# Substitutions in a nanobody directed at thioredoxin

The target was a thioredoxin from Desulfohalobiaceae, one of a family of small proteins that reduce disulfide bonds.

Target sequence: MRTGEHGAEIKDLIASGVTLLDFSASWCGPCKAVEPVIEQLSQSYAGKAVIKKIDIDQHRDLAVQMGIQSVPTLIVFKDGQEKKRLIGAQSKDALQKALDAALS

Starting nanobody: QVQLQESGGGLVQPGGSLRLSCAASGSSIRGNVVGWYRQAPGKQREPVAISPSVGNLKYAEPVKGRFTISRDNAQNKVYLQMNSLKPEDTAVYYCWLYQESTGRISWGQGTQVTVSS

Here is the predicted structure of the unmutated complex.
């Protein structure tokens, strides 16, 4: 494997600490409902967790490796380990609970 | 369950044209997102054309002006008209459907397009 594989940078990102990945696509209507929630959580968890939106059209290998079969799909990692997988649009409260559980 | 079946692939000379068809069952294409991906040997699957449920059609830069996606909601089919074909268009072409009601993505089995003299 050479330099610059799509998934390599994201795999480094999730390797330590708490990370929320939001798998989405530009053509996904329900993904738009999650965008303001993700923005709010990025602000309130700054310095505590990394929150990153992943466009499945630009990160195909990662989406396949993570078994993404629907969008939106949100996954919380702690130190490289998947802790919670949430399928479909999610409330702020549901995502906060998942992040807080991974941080405790 | 959604099933998608592509047809219309084949061998064509550079500059030629092909029209791919995709028959859907198990879901209506009406009201859903449909599109085409392609995968060349040894490469990742990449988007080609997208017909959203609402809004403008989208095309990958290498195919703009040469490829046209369209639908026939009554026959529940998706098409890809490919003109001015180039060797770099050689790939397996997959149609796909995103079902708005479930959020699930389904792909067809693919049809081979080979552009060679």
């Amino acid at each position: 494997m050479r330099t610059g594989e799509h998934g390599a940078e994201i795999k480094d990102l999730i390797a330590s600490g708490v990370t929320l990945l939001d798998f989405s696509a530009s053509w996904c209507g329900p993904c738009k409902a999650v965008e303001p929630v993700i923005e709010q959580l990025s602000q309130s968890y700054a310095g505590k967790a990394v929150i990153k939106k992943i466009d499945i059209d630009q990160h195909r290998d990662l989406a396949v490796q993570m078994g993404i079969q629907s969008v939106p799909t949100l996954i919380v990692f702690k130190d490289g380990q998947e802790k919670k997988r949430l399928i479909g649009a999610q409330s702020k409260d549901a995502l906060q609970k998942a992040l807080d559980a991974a941080l405790s | 369950q959604v099933q998608l079946q592509e047809s219309g692939g084949g061998l064509v000379q550079p500059g030629g044209s092909l029209r791919l068809s995709c028959a859907a069952s198990g879901s209506s294409i009406r009201g859903n997102v449909v599109g085409w991906y392609r995968q060349a040997p040894g490469k990742q699957r990449e988007p080609v054309a997208i017909s959203p449920s609402v809004g403008n059609l989208k095309y990958a830069e290498p195919v703009k002006g040469r490829f046209t996606i369209s639908r026939d909601n009554a026959q529940n089919k998706v098409y890809l008209q490919m003109n001015s074909l180039k060797p770099e268009d050689t790939a397996v072409y997959y149609c796909w459907l995103y079902q708005e009601s479930t959020g699930r993505i389904s792909w067809g089995q693919g049809t081979q397009v080979t552009v060679s003299s």

The site on the target comprised loop residues S26, W27, C28, I56, D57, Q69, S70 and V71, and helical residues G29, P30, R60 and D61. Numbering is sequential along each chain rather than by an antibody scheme, and residues below are the nanobody's unless labelled as the target's. All structures and effects were computed, not measured by experiment. Each mutant was made from, and compared with, the best design so far, called the parent sequence.

## E100->M/R104->G

Our model estimated that E100->M/R104->G diminished binding. In CDR3, E100 had grazed target P30 and R104 had hydrogen-bonded to target Q69. The mutant had no reliable placement, and neither substitution could be blamed alone.

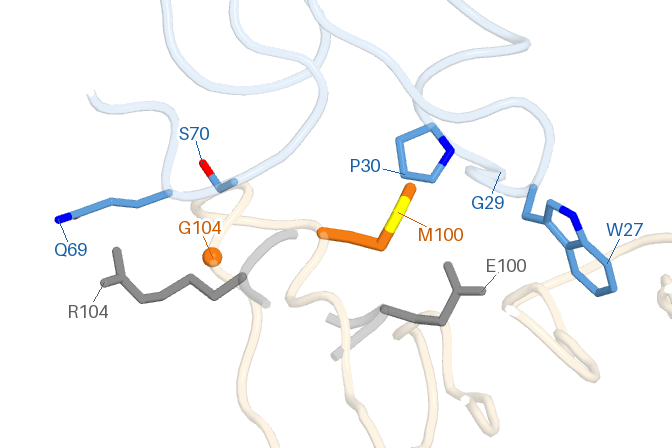
E100->M/R104->G near target W27, G29, P30, Q69 and S70, with old side chains gray, new ones orange and target residues blue. Dashes in these pictures mark polar contacts in a single prediction; the discussion ignores those that don't recur across predictions.

## R30->S

The R30->S mutant, modelled with the target, was seemingly a stronger binder. Neither residue at this CDR1 position touched the target consistently, and framework W107 lost its packing against target R60, so the contacts did not explain the gain. This mutant became the parent sequence.

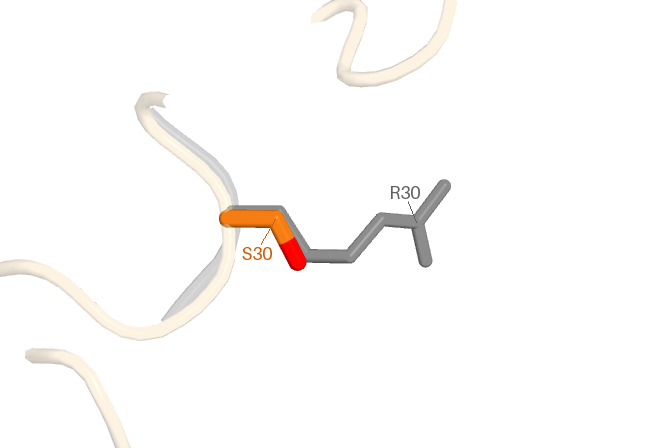
R30->S, with no target residue near enough to be drawn.

## I50->V/G103->A

The predicted effect of I50->V/G103->A was to leave binding about as it was. In CDR2, the smaller valine still lay against target W27. In CDR3, alanine kept glycine's main-chain hydrogen bond with target V71 and added one to target S70, while I105 gained packing against target Q69. These additions brought no net benefit, and the parent sequence was retained.

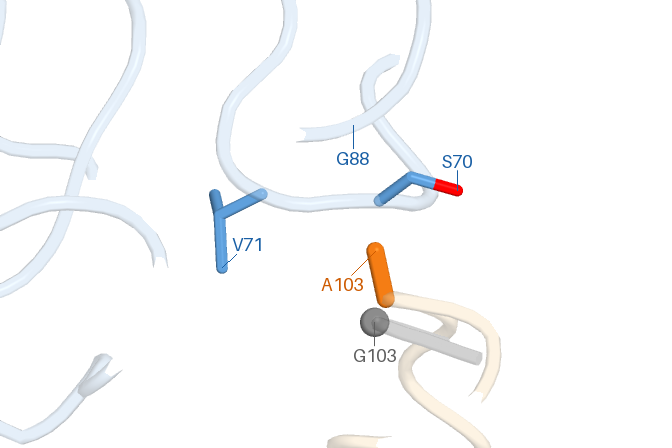
G103->A near target S70, V71 and G88.

## E100->R

The nanobody with E100->R was a far weaker predicted binder than the parent sequence. Glutamate had only brushed target G29 and P30, yet arginine left the complex poorly defined. Its reversed charge or greater length may have been unsuitable at the start of this target helix.

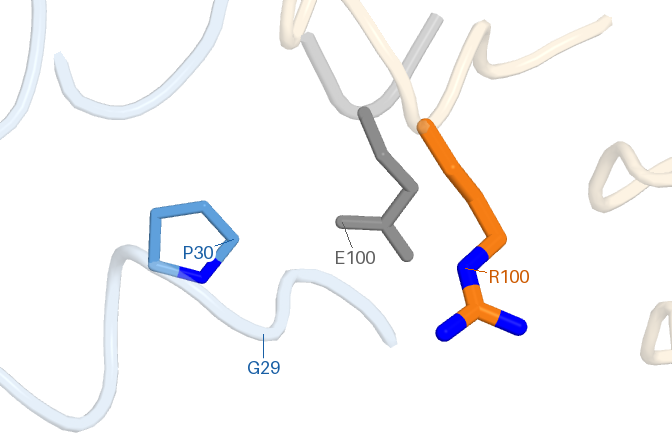
E100->R beside target G29 and P30.

## S101->A

By our model's estimate, S101->A diminished binding. Neither CDR3 residue made a lasting target contact, but Y98 lost its packing against target P30 while I105 gained packing against target S70. The serine hydroxyl may have helped to shape the loop.

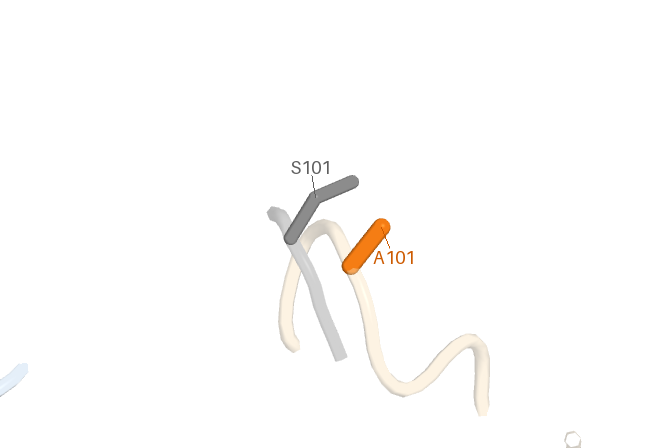
S101->A, with no target residue within drawing range.

## Y98->F/E100->Y

Modelled in complex, the Y98->F/E100->Y mutant appeared a much weaker binder. In CDR3, Y98 had rested against target W27, C28, P30 and V71 and hydrogen-bonded to the target V71 backbone. Phenylalanine lacked the hydroxyl, while tyrosine at 100 introduced a ring where glutamate had skimmed the target. No dependable arrangement emerged, and either change could have been responsible.

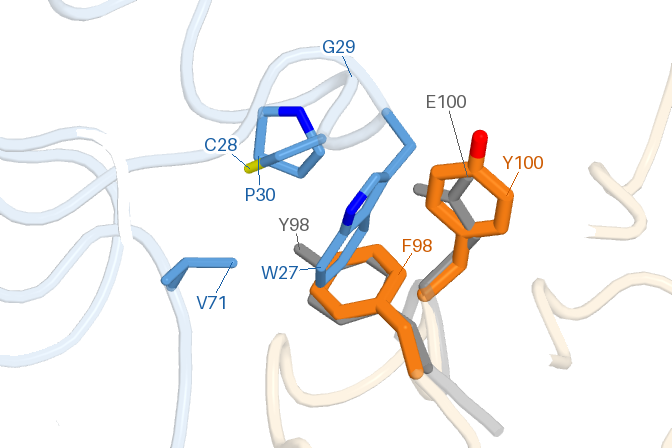
Y98->F/E100->Y near target W27, C28, G29, P30 and V71.

## K58->E

What K58->E did to predicted binding was weaken it. The CDR2 lysine had no persistent target contact, whereas glutamate grazed target S26, and I105 gained packing against target Q69 and S70. These added contacts did not account for the decline.

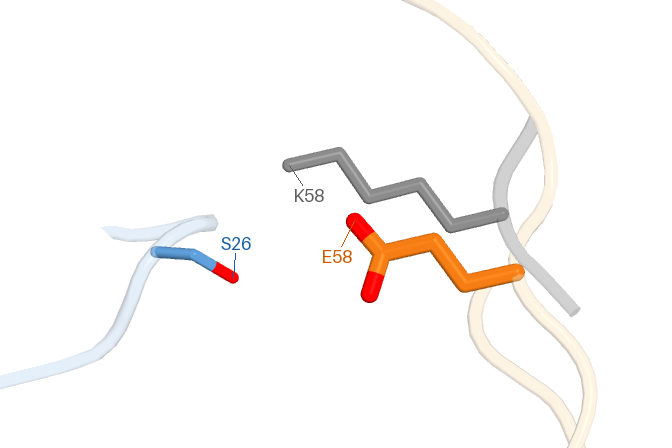
K58->E beside target S26.

## R104->N

With R104->N, the nanobody was a comparable predicted binder to the parent sequence, which was kept. Both arginine and asparagine only brushed target Q69 and S70, suggesting that a long, positively charged side chain was dispensable here.

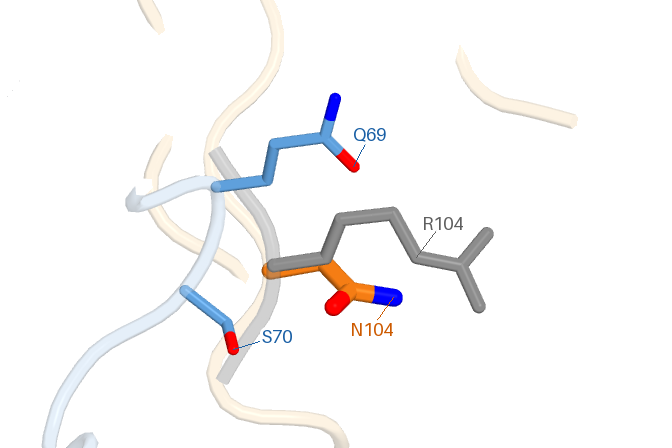
R104->N beside target Q69 and S70.

## Y98->H/G103->D

Our model estimated that Y98->H/G103->D greatly diminished binding. Both original residues had hydrogen-bonded to the target V71 backbone, and the mutant could not be positioned with confidence. Histidine's shorter reach or aspartate's charge close to the target main chain could have been at fault.

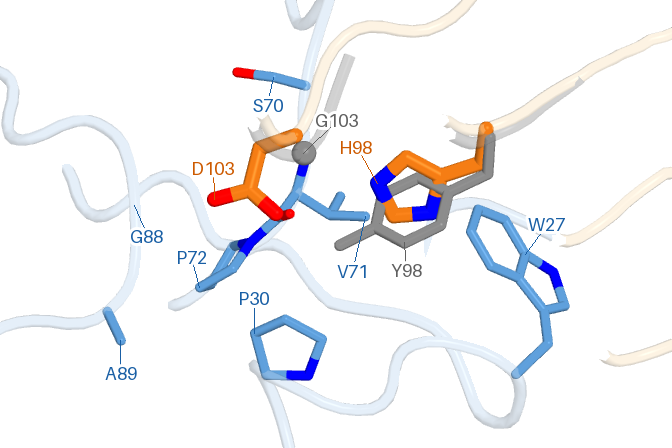
Y98->H/G103->D laid onto the parent's pose, near target W27, P30, S70, V71 and P72.

## Y98->R/R104->S

The modelled Y98->R/R104->S mutant was seemingly a far weaker binder. A flexible cation replaced the aromatic ring, serine shortened a peripheral side chain, and no settled complex resulted. The earlier tolerance of asparagine at 104 made position 98 the likelier cause, though this pair could not establish it.

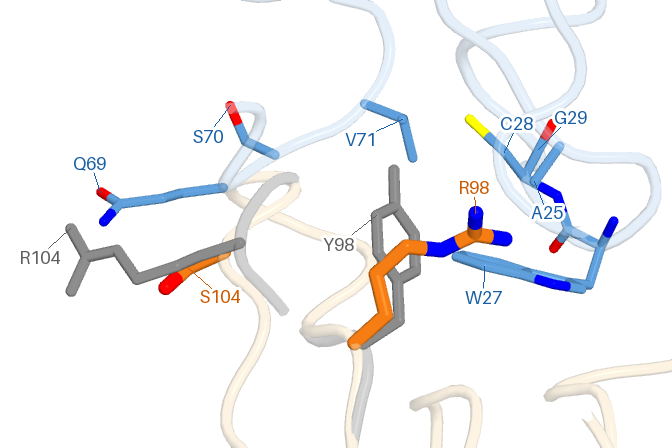
Y98->R/R104->S laid onto the parent's pose, near target W27, C28, Q69, S70 and V71.

## I50->M

The computed effect of I50->M was to weaken binding. Methionine, like isoleucine, lay against target W27. Packing was also gained by R45 against target R60 and by I105 against target S70 and V71, so the contacts offered no explanation. Since valine had been tolerated alongside G103->A, a compact, beta-branched side chain may have fitted better than a flexible one.

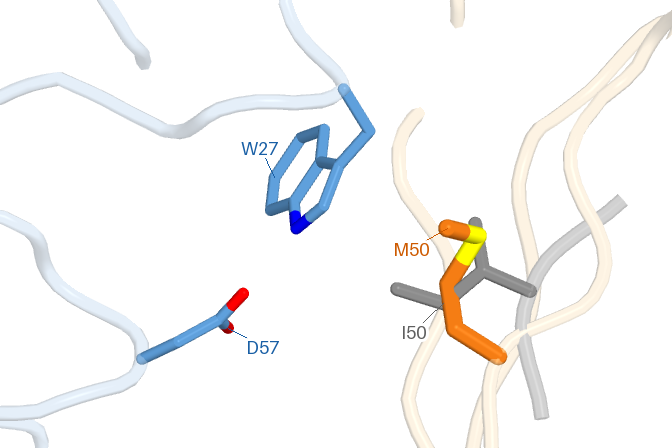
I50->M near target W27 and D57.

## Y98->N/I105->P

The nanobody with Y98->N/I105->P was predicted to bind far more weakly than the parent sequence. In CDR3, I105 had packed against target W27 and shared a main-chain hydrogen bond with target Q69. Proline constrained the backbone and lacked an amide hydrogen, while asparagine removed the ring at 98. Either could explain the mutant's uncertain placement.

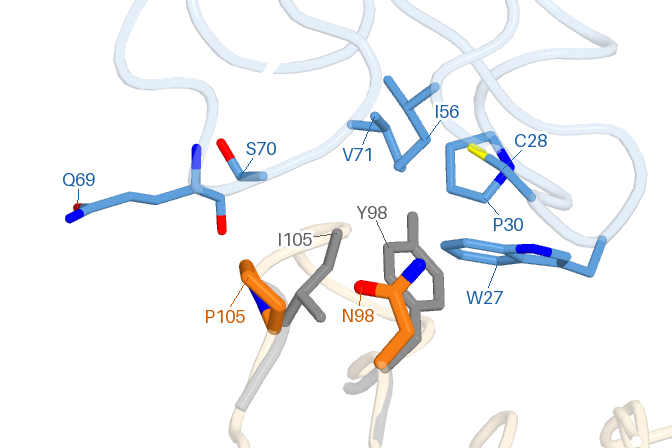
Y98->N/I105->P laid onto the parent's pose, near target W27, P30, I56, Q69 and V71.

## K58->Y/I105->H

By our model's estimate, K58->Y/I105->H sharply diminished binding. K58 had lacked a regular target partner, whereas I105 had offered a nonpolar surface to target W27. The mutant gave no trustworthy complex. Polar histidine may have been a poor substitute, but its effect was not separated from tyrosine's.

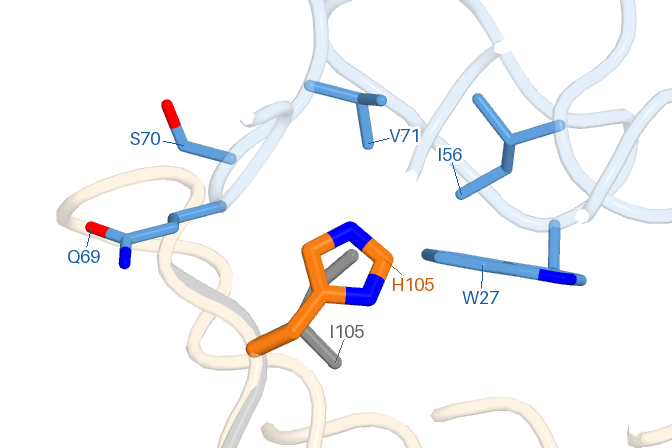
I105->H laid onto the parent's pose, near target W27, I56, Q69, S70 and V71.

## W96->Y

The W96->Y mutant, as modelled, seemed a weaker binder. W96, at the base of CDR3, had packed against target W27, and with tyrosine the binding geometry became uncertain. An aromatic ring alone was apparently insufficient, and the hydroxyl may have been awkward to accommodate.

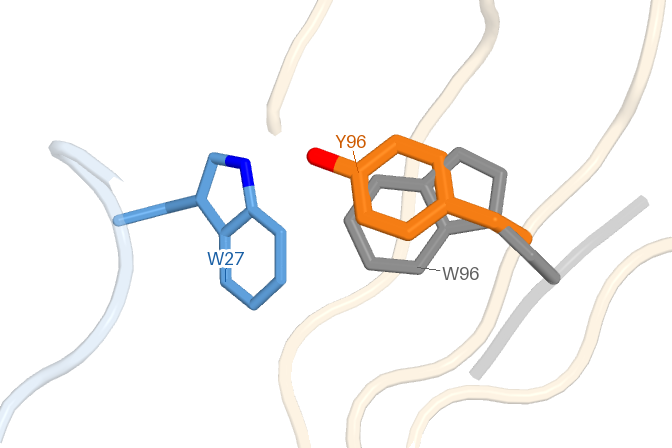
W96->Y beside target W27.

## Y98->R

What Y98->R did to computed binding was weaken it severely. Without the tyrosine that had spanned target W27, C28, P30 and V71, no convincing complex was found. This substitution was therefore sufficient for a large loss without R104->S, probably because a charged side chain suited this largely nonpolar patch poorly.

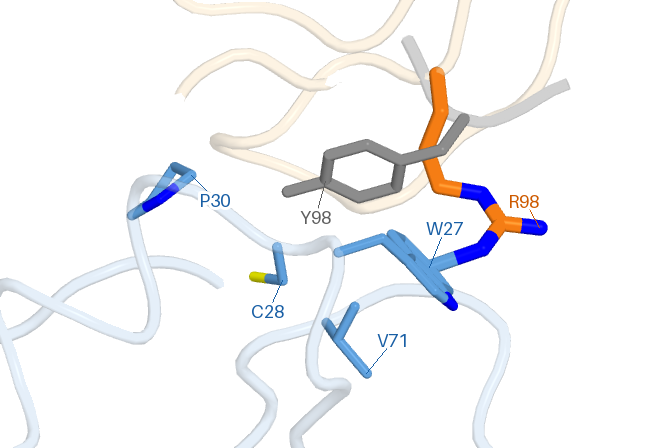
Y98->R near target W27, C28, P30 and V71.

## Y98->W

With Y98->W, the nanobody was a far weaker predicted binder than the parent sequence. Tryptophan preserved aromatic character but yielded no reliable placement. Its larger ring system and missing hydroxyl probably prevented it from reproducing tyrosine's fit and hydrogen bond to target V71.

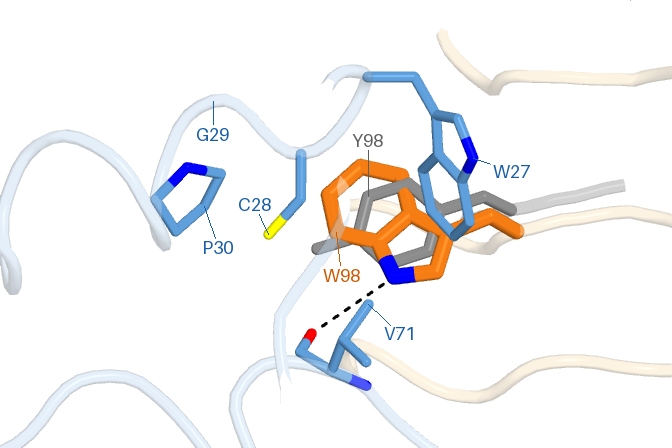
Y98->W near target W27, C28, G29, P30 and V71.

## K58->E/W96->L

Our model estimated that K58->E/W96->L greatly boosted binding, and both substitutions were carried forward. Leucine retained the packing against target W27, and E58 grazed target S26. Elsewhere, I105 gained packing against target V71 and Q44 lost its packing against target D61.

Because K58->E alone had been unfavorable, the gain pointed to W96->L, either by itself or in concert with glutamate. Smaller and wholly nonpolar, leucine may have accommodated the target's indole ring better than tryptophan or tyrosine did.

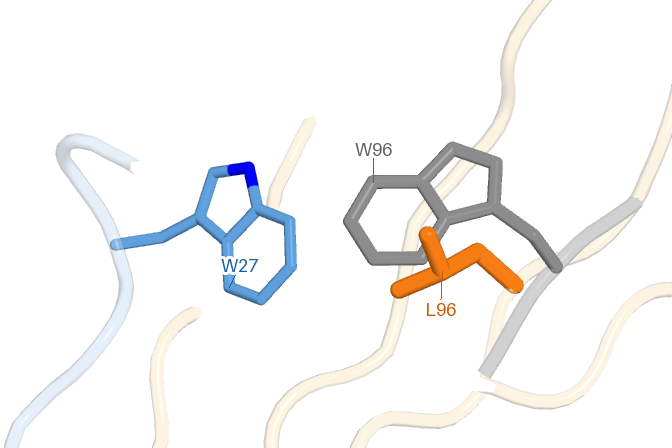
W96->L beside target W27.

## The resulting design

The best design carried R30->S/K58->E/W96->L. It was predicted to bind far better than the starting nanobody, through a confidently modelled interface.

Final sequence: QVQLQESGGGLVQPGGSLRLSCAASGSSISGNVVGWYRQAPGKQREPVAISPSVGNLEYAEPVKGRFTISRDNAQNKVYLQMNSLKPEDTAVYYCLLYQESTGRISWGQGTQVTVSS

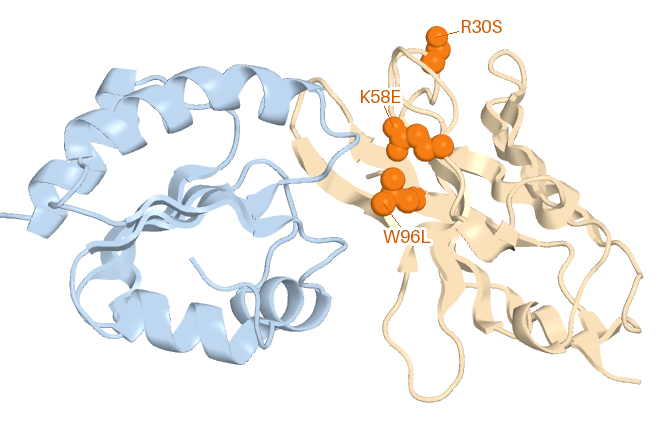
The final complex, with the target pale blue, the nanobody pale orange and the side chains changed by R30->S/K58->E/W96->L as orange spheres.

## What this target wants from a binder

The predictions favored a largely nonpolar cradle for target W27, built from V33, I50, L96, Y98 and I105. Branched aliphatic side chains suited positions 50, 96 and 105, although leucine at 96 was examined only together with E58. Position 98 called for tyrosine, which combined ring packing with a hydrogen bond to the target V71 backbone.

Around this core, the favored design paired the backbones of G103 and I105 with those of target V71 and Q69. From the framework, Y37 hydrogen-bonded to target W27 and D57, P47 lay against target D57, and Q44 engaged target R60 and D61, though none of these framework positions was varied. Serine was preferred to arginine at 30, and position 104 tolerated asparagine.

The predictions argued against replacing Y98, and against methionine at 50, tyrosine at 96, arginine at 100, alanine at 101, and glutamate at 58 while W96 remained. Other replacements of E100, aspartate at 103, and proline or histidine at 105 were also suspect, but appeared only in double mutants.